# Side-chain changes in a minibinder against SaV-like

Target, SaV-like: MRKQTDAQAFVAERRTDYVRTFNTPHGEKVMADLAKFCRANESTFHPDPRVHAALEGRREVWLRLRQHMDLSDQELWALFGAPVHQPTQELP

Starting binder: MSKADIFVEYLRRLDNPDLSDAELDEILKEMAEFALYLRDNSDGDSEEGAMNNALYPILREVVLTDFYFRRGGESDDPELRALVRELAQ

In silico complex, binder last:
């Protein structure tokens, strides 16, 4: 398998795992509680700055989950594809 | 008790901002052990294995996030430090 093709397949496979898990009755219950835990629809403010930072980090977990559920494989590849430090060796 | 119920209960316990450092470390340790169990039992051929495979990265990220932000990445508990190191790989 070629490197870029393998990385694209990995991203698509990861999306499939998220969808298979969370588009189930048990997955929907976990998703609902995770939304509350991550403050998906609520403020992340807390007067203790360490707790505030943790809530902000949890929101990023929620964002990653939603991106895998909602975005196309191509959009996910743009966001999470392996960084490639490509020398510009394109020849005509 | 389903794995979904266990997972949700850990989230509920962790979501208490008033936990002492010792209480937080104990919960994080239990959650880290559960995460490693999910990782080690994530055979994708079964519905249970597929669920474990999807839950593991989420639980891992939750444990690492709360450990680094609420504990500053530090703990006097060597077992928790070892578990976090294992998860961070």
């Amino acid at each position: 398998m070629r490197k870029q093709t393998d990385a694209q397949a990995f991203v698509a496979e990861r999306r499939t795992d998220y969808v298979r898990t969370f588009n189930t009755p048990h997955g929907e219950k976990v998703m609902a509680d995770l939304a509350k835990f991550c403050r998906a629809n609520e403020s992340t403010f807390h007067p203790d700055p360490r707790v505030h930072a943790a809530l902000e980090g949890r929101r990023e977990v929620w964002l990653r989950l939603r991106q895998h559920m909602d975005l196309s494989d191509q959009e996910l590849w743009a966001l999470f594809g392996a960084p490639v430090h490509q020398p510009t060796q394109e020849l005509p | 008790m389903s794995k979904a119920d266990i997972f949700v209960e850990y989230l509920r316990r962790l979501d208490n901002p008033d936990l002492s450092d010792a209480e937080l470390d104990e919960i994080l340790k239990e959650m880290a052990e559960f995460a490693l169990y999910l990782r080690d039992n994530s055979d994708g051929d079964s519905e249970e294995g597929a669920m474990n495979n999807a839950l593991y990265p989420i639980l891992r990220e939750v444990v690492l996030t709360d450990f680094y932000f609420r504990r500053g990445g530090e703990s006097d508990d060597p077992e928790l430090r070892a578990l976090v190191r294992e998860l961070a790989q």

All structures and binding effects described here are computed predictions, not experimental measurements.

## Round 1: M51N

Problem: With the starting binder as the baseline, what does M51N in helix 3 do?

Solution: Predicted binding is weaker. Binder M51 only grazes target T21, yet the asparagine variant cannot be placed reliably on the target. So slight a contact does not explain the loss.

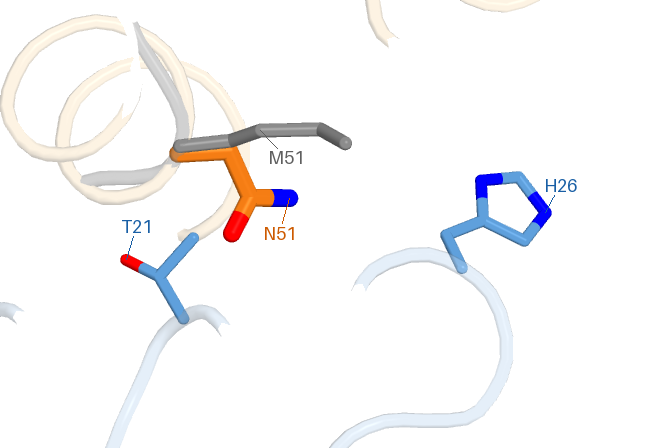
M51N overlaid on the baseline pose, with the old side chain gray, the new one orange, and target T21 and H26 blue. Throughout, dashed lines are the polar contacts of just the one model drawn; the text counts only contacts that most of the models share.

## Round 2: L11A + D66Q

Problem: How does L11A in helix 1 fare alongside D66Q in helix 3?

Solution: The calculation disfavors the pair and finds no dependable pose. Binder L11 rests against target L34 and F37, while D66 forms a salt bridge with target R58. Lost hydrophobic bulk, lost charge or both could be responsible.

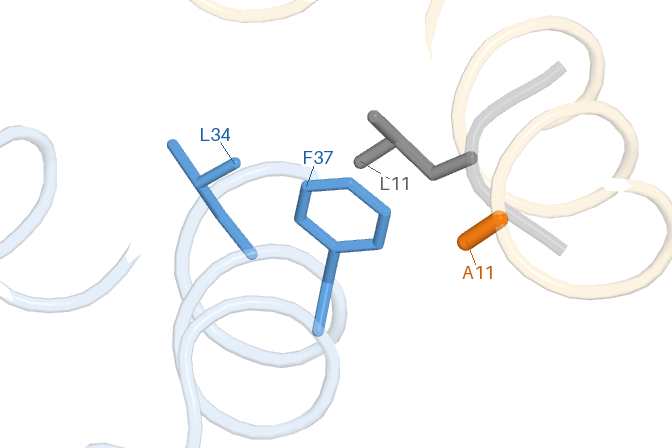
L11A overlaid on the baseline pose, near target L34 and F37.

## Round 3: D66Y

Problem: What follows from D66Y alone?

Solution: The change is disfavored, and the binder's placement becomes uncertain. Neutral tyrosine cannot reproduce the salt bridge to target R58, suggesting that the negative charge matters.

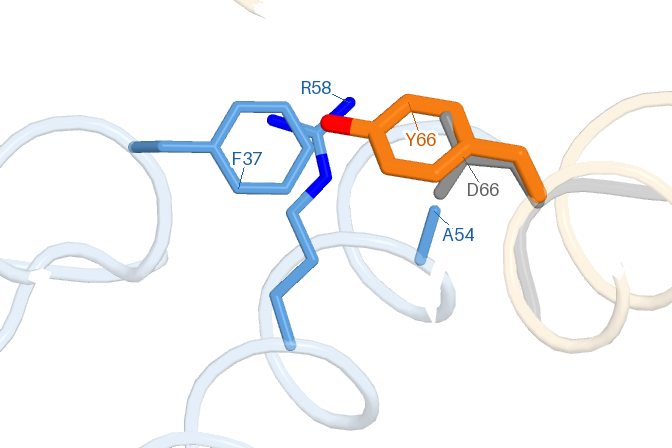
D66Y superimposed on the baseline pose, beside target F37, A54 and R58.

## Round 4: F7I + D66K

Problem: What happens when F7I in helix 1 accompanies D66K?

Solution: Predicted binding weakens, with no reliable pose. Isoleucine removes the ring that lies against target V30, and lysine puts a positive charge where aspartate pairs with target R58. Repulsion is plausible, but the two effects cannot be separated.

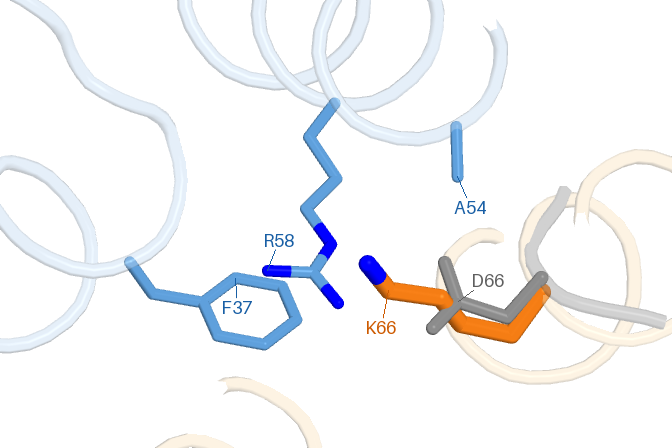
D66K overlaid on the baseline pose, near target F37, A54 and R58.

## Round 5: D15Y

Problem: How does the calculation treat D15Y in helix 1?

Solution: It disfavors the change. Binder D15 lies against target F37 and forms salt bridges with target R39 and R58. Tyrosine adds bulk and removes the charge suited to those arginines, which may be why no convincing pose emerges.

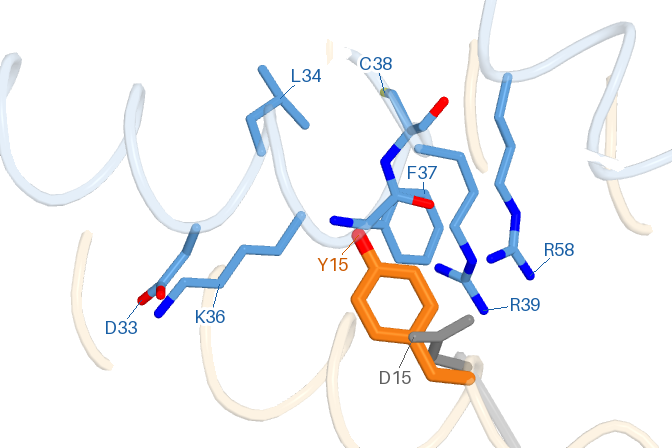
D15Y laid over the baseline pose, among target residues including F37, R39 and R58.

## Round 6: I58V

Problem: What is the effect of I58V in helix 3?

Solution: Binding is predicted to be weaker, and the pose is uncertain. Binder I58 nestles against target F22 and L34. Valine, a carbon smaller, probably fills that hydrophobic space less well.

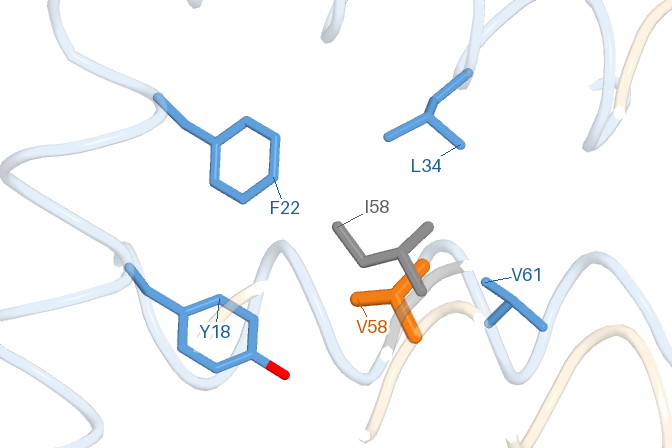
I58V with target Y18, F22, L34 and V61.

## Round 7: F69G

Problem: How does F69G in helix 3 compare with the baseline?

Solution: It is disfavored, so the starting binder remains the baseline. Binder F69 covers target A53 and A54, whereas the variant has no trustworthy placement. Glycine removes the ring and may also loosen the helix.

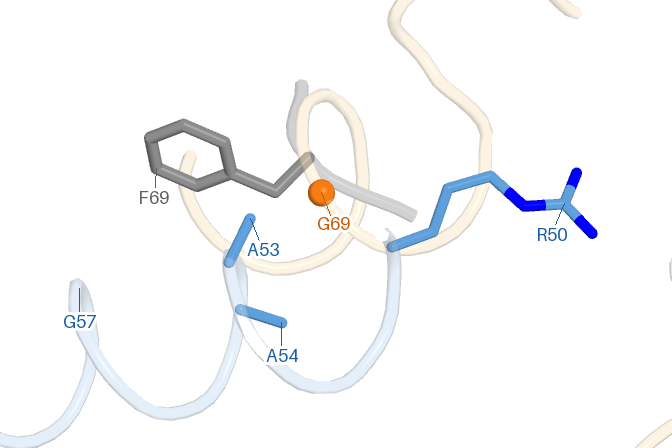
F69G with target R50, A53, A54 and G57.

## Round 8: P17L

Problem: What does P17L do in the loop after helix 1?

Solution: Predicted binding is much stronger, and P17L enters the baseline. Proline touches target H46 and V51; leucine keeps only V51. Elsewhere, binder N53 gains a backbone hydrogen bond with target R14, binder P57 meets target Y18, and binder I58 reaches target L65. Releasing proline's backbone constraint may let helix 3 settle more closely, since the local contacts alone do not explain the gain.

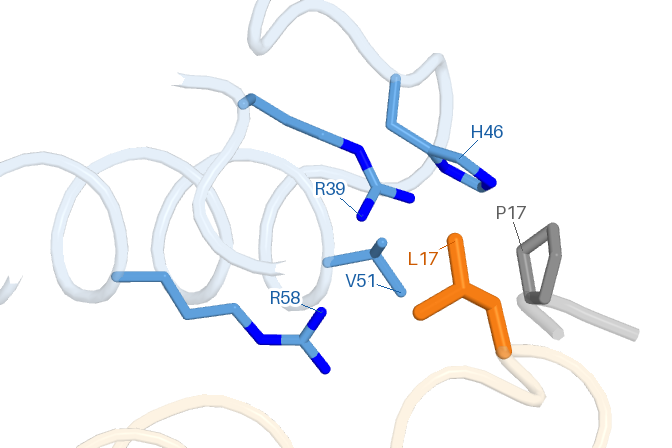
P17L with target R39, H46, V51 and R58.

## Round 9: M51S

Problem: With P17L in place, how does M51S fare?

Solution: The calculation disfavors it. Binder M51 now sits against target T21, which serine hardly reaches, and the backbone hydrogen bond between binder N53 and target R14 disappears. Together with M51N, this suggests that a longer, nonpolar side chain suits the position.

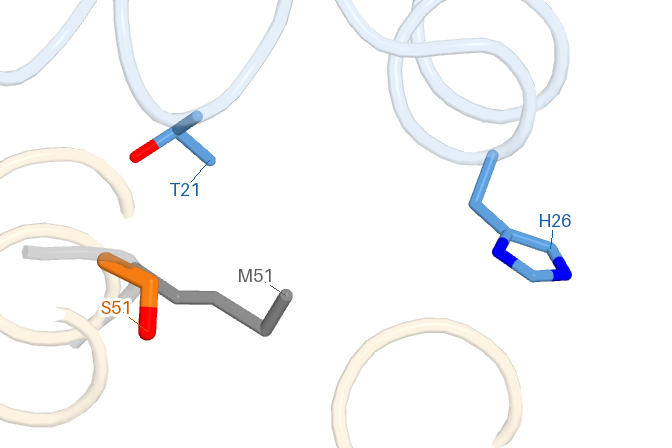
M51S with target T21 and H26.

## Round 10: I58F

Problem: What comes of placing an aromatic ring in helix 3 through I58F?

Solution: Predicted binding is far weaker. Isoleucine contacts target F22, L34 and L65; phenylalanine keeps L65 but exchanges the others for V61. Binder P57 also loses target Y18. With valine disfavored too, the site seems to select for size and shape as well as hydrophobicity.

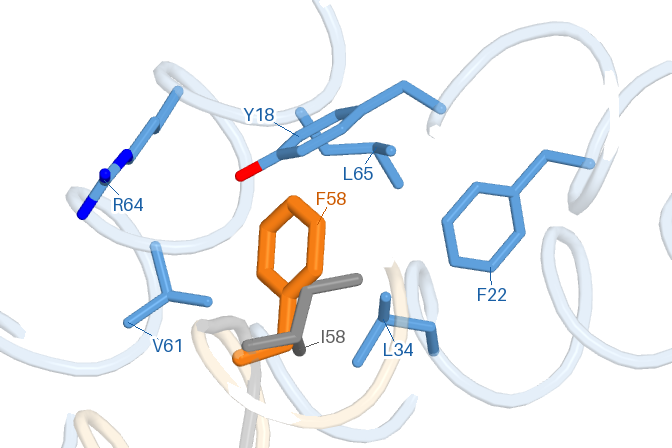
I58F among target residues including F22, L34, V61 and L65.

## Round 11: D66Y

Problem: How does D66Y behave now that the baseline carries P17L?

Solution: It is strongly disfavored, again without a dependable pose. The contacts gained with P17L apparently cannot compensate for losing the salt bridge to target R58.

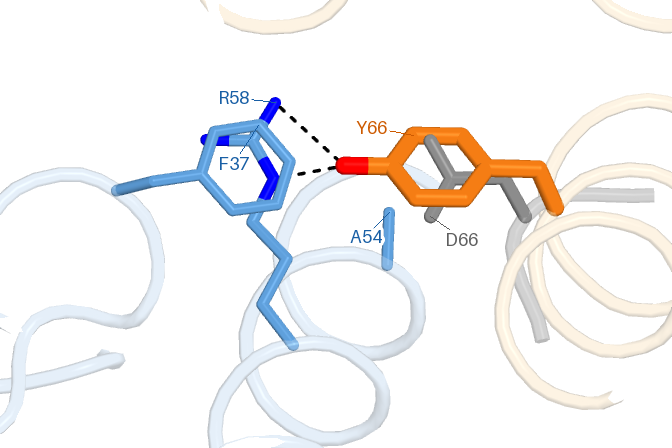
D66Y with target F37, A54 and R58.

## Round 12: A50P

Problem: What does A50P in helix 3 do?

Solution: Predicted binding is essentially unchanged, and the baseline keeps alanine. Binder A50 brushes target D17 and T21, while proline leans on target R20. Proline often disrupts helices, but any cost here may be offset by that contact.

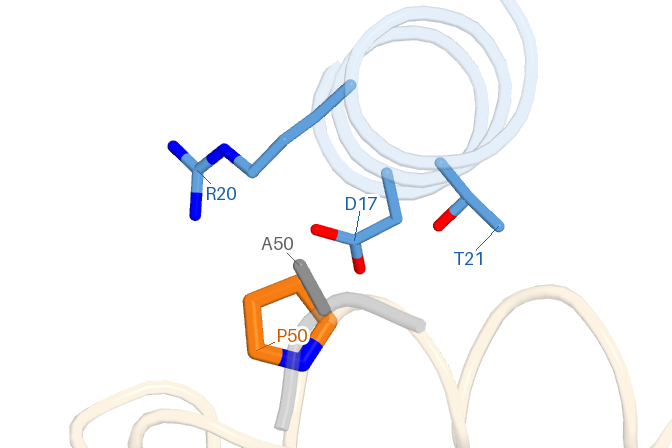
A50P with target D17, R20 and T21.

## Round 13: V62I + D66Y

Problem: What results from combining V62I and D66Y in helix 3?

Solution: Much weaker binding is predicted, with no reliable placement. In the baseline, binder V62 touches target F37 and binder D66 pairs with target R58. D66Y alone already causes a large loss, so this says little about V62I.

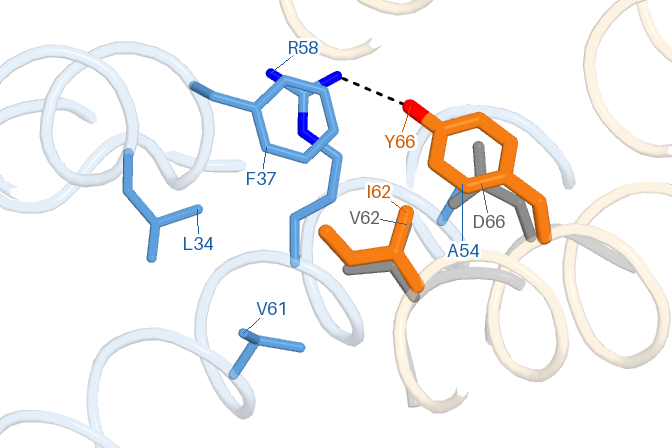
V62I + D66Y with target L34, F37, A54, R58 and V61.

## Round 14: L55F + V62I

Problem: What results from combining L55F and V62I, also in helix 3?

Solution: The calculation favors the pair, and both join the baseline. Binder L55 touches target F22, whereas phenylalanine spreads across target T21, F22 and V30. At binder position 62, isoleucine retains the contact with target F37. Broader hydrophobic coverage is a likely reason, though neither change is tested alone.

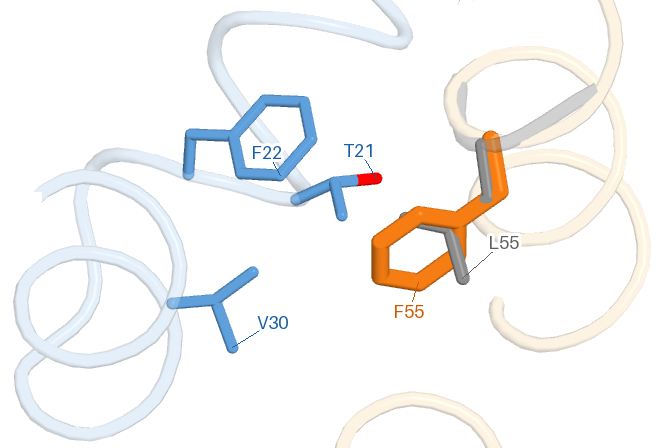
L55F with target T21, F22 and V30.

## Round 15: P57N

Problem: How does P57N in helix 3 affect the prediction?

Solution: Predicted binding is stronger, and the change is kept. Like proline, asparagine rests against target R14 and Y18, but it also hydrogen-bonds to R14. Binder E61 gains a salt bridge to that arginine, while binder N53 loses its hydrogen bonds to it. The new polar arrangement seems to suit R14 better, and removing proline may also steady the helix.

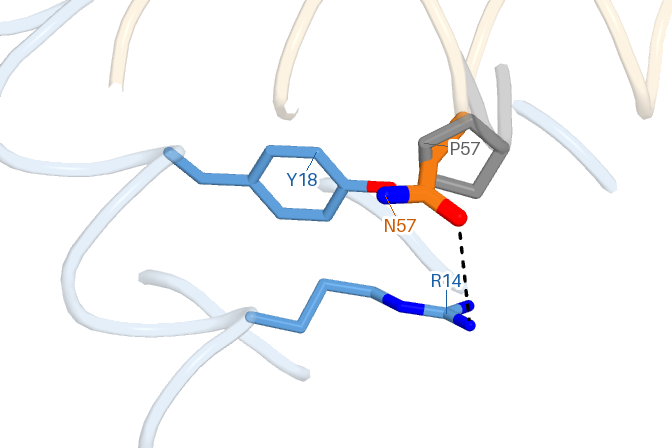
P57N with target R14 and Y18.

## Round 16: N53Q + I58L

Problem: What do N53Q and I58L in helix 3 do together?

Solution: The prediction stays about level, and neither is adopted. Glutamine still touches target D17 but lacks asparagine's hydrogen bond to it. Leucine matches isoleucine's contacts with target Y18, F22, L34 and L65, although binder F55 loses target V30. Leucine's similar size may make it acceptable, but opposing effects could also cancel.

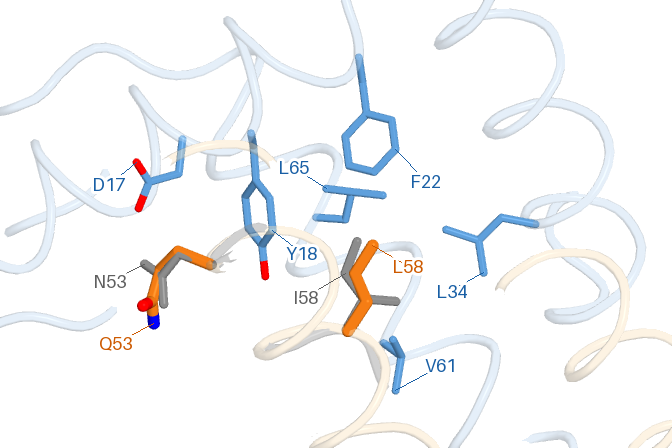
N53Q + I58L among target residues including D17, Y18, F22, L34 and L65.

## The overall best design

The highest-ranked binder carries P17L + L55F + P57N + V62I, and its predicted binding is far stronger than that of the start.

Final binder: MSKADIFVEYLRRLDNLDLSDAELDEILKEMAEFALYLRDNSDGDSEEGAMNNAFYNILREIVLTDFYFRRGGESDDPELRALVRELAQ

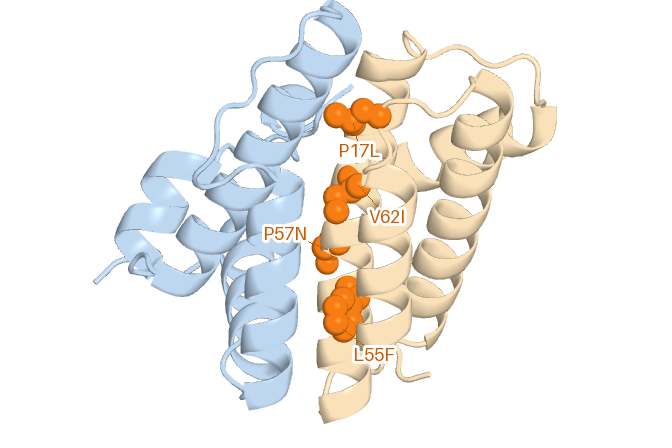
The final complex, with the target pale blue, the binder pale orange and side chains that differ from the start as orange spheres.

## What this target wants from a binder

The predictions favor acidic side chains facing the target's arginines: binder D15 beside target R39 and R58, and binder D66 beside R58. Around target R14, they favor a hydrogen-bonding asparagine at binder position 57, accompanied by a salt bridge from binder E61.

They also favor closely fitted hydrophobic packing. Binder position 58 suits isoleucine, or possibly leucine, against target Y18, F22, L34 and L65. Binder M51 covers target T21, and binder F69 covers target A53 and A54. Binder F7, L11, F55 and I62 line the target surface formed by F22, V30, L34 and F37, though their evidence comes only from paired changes. At binder loop position 17, leucine is strongly preferred to proline.

The calculations argue against tyrosine in place of binder D15 or D66, short polar residues at 51, valine or phenylalanine at 58, and glycine at 69.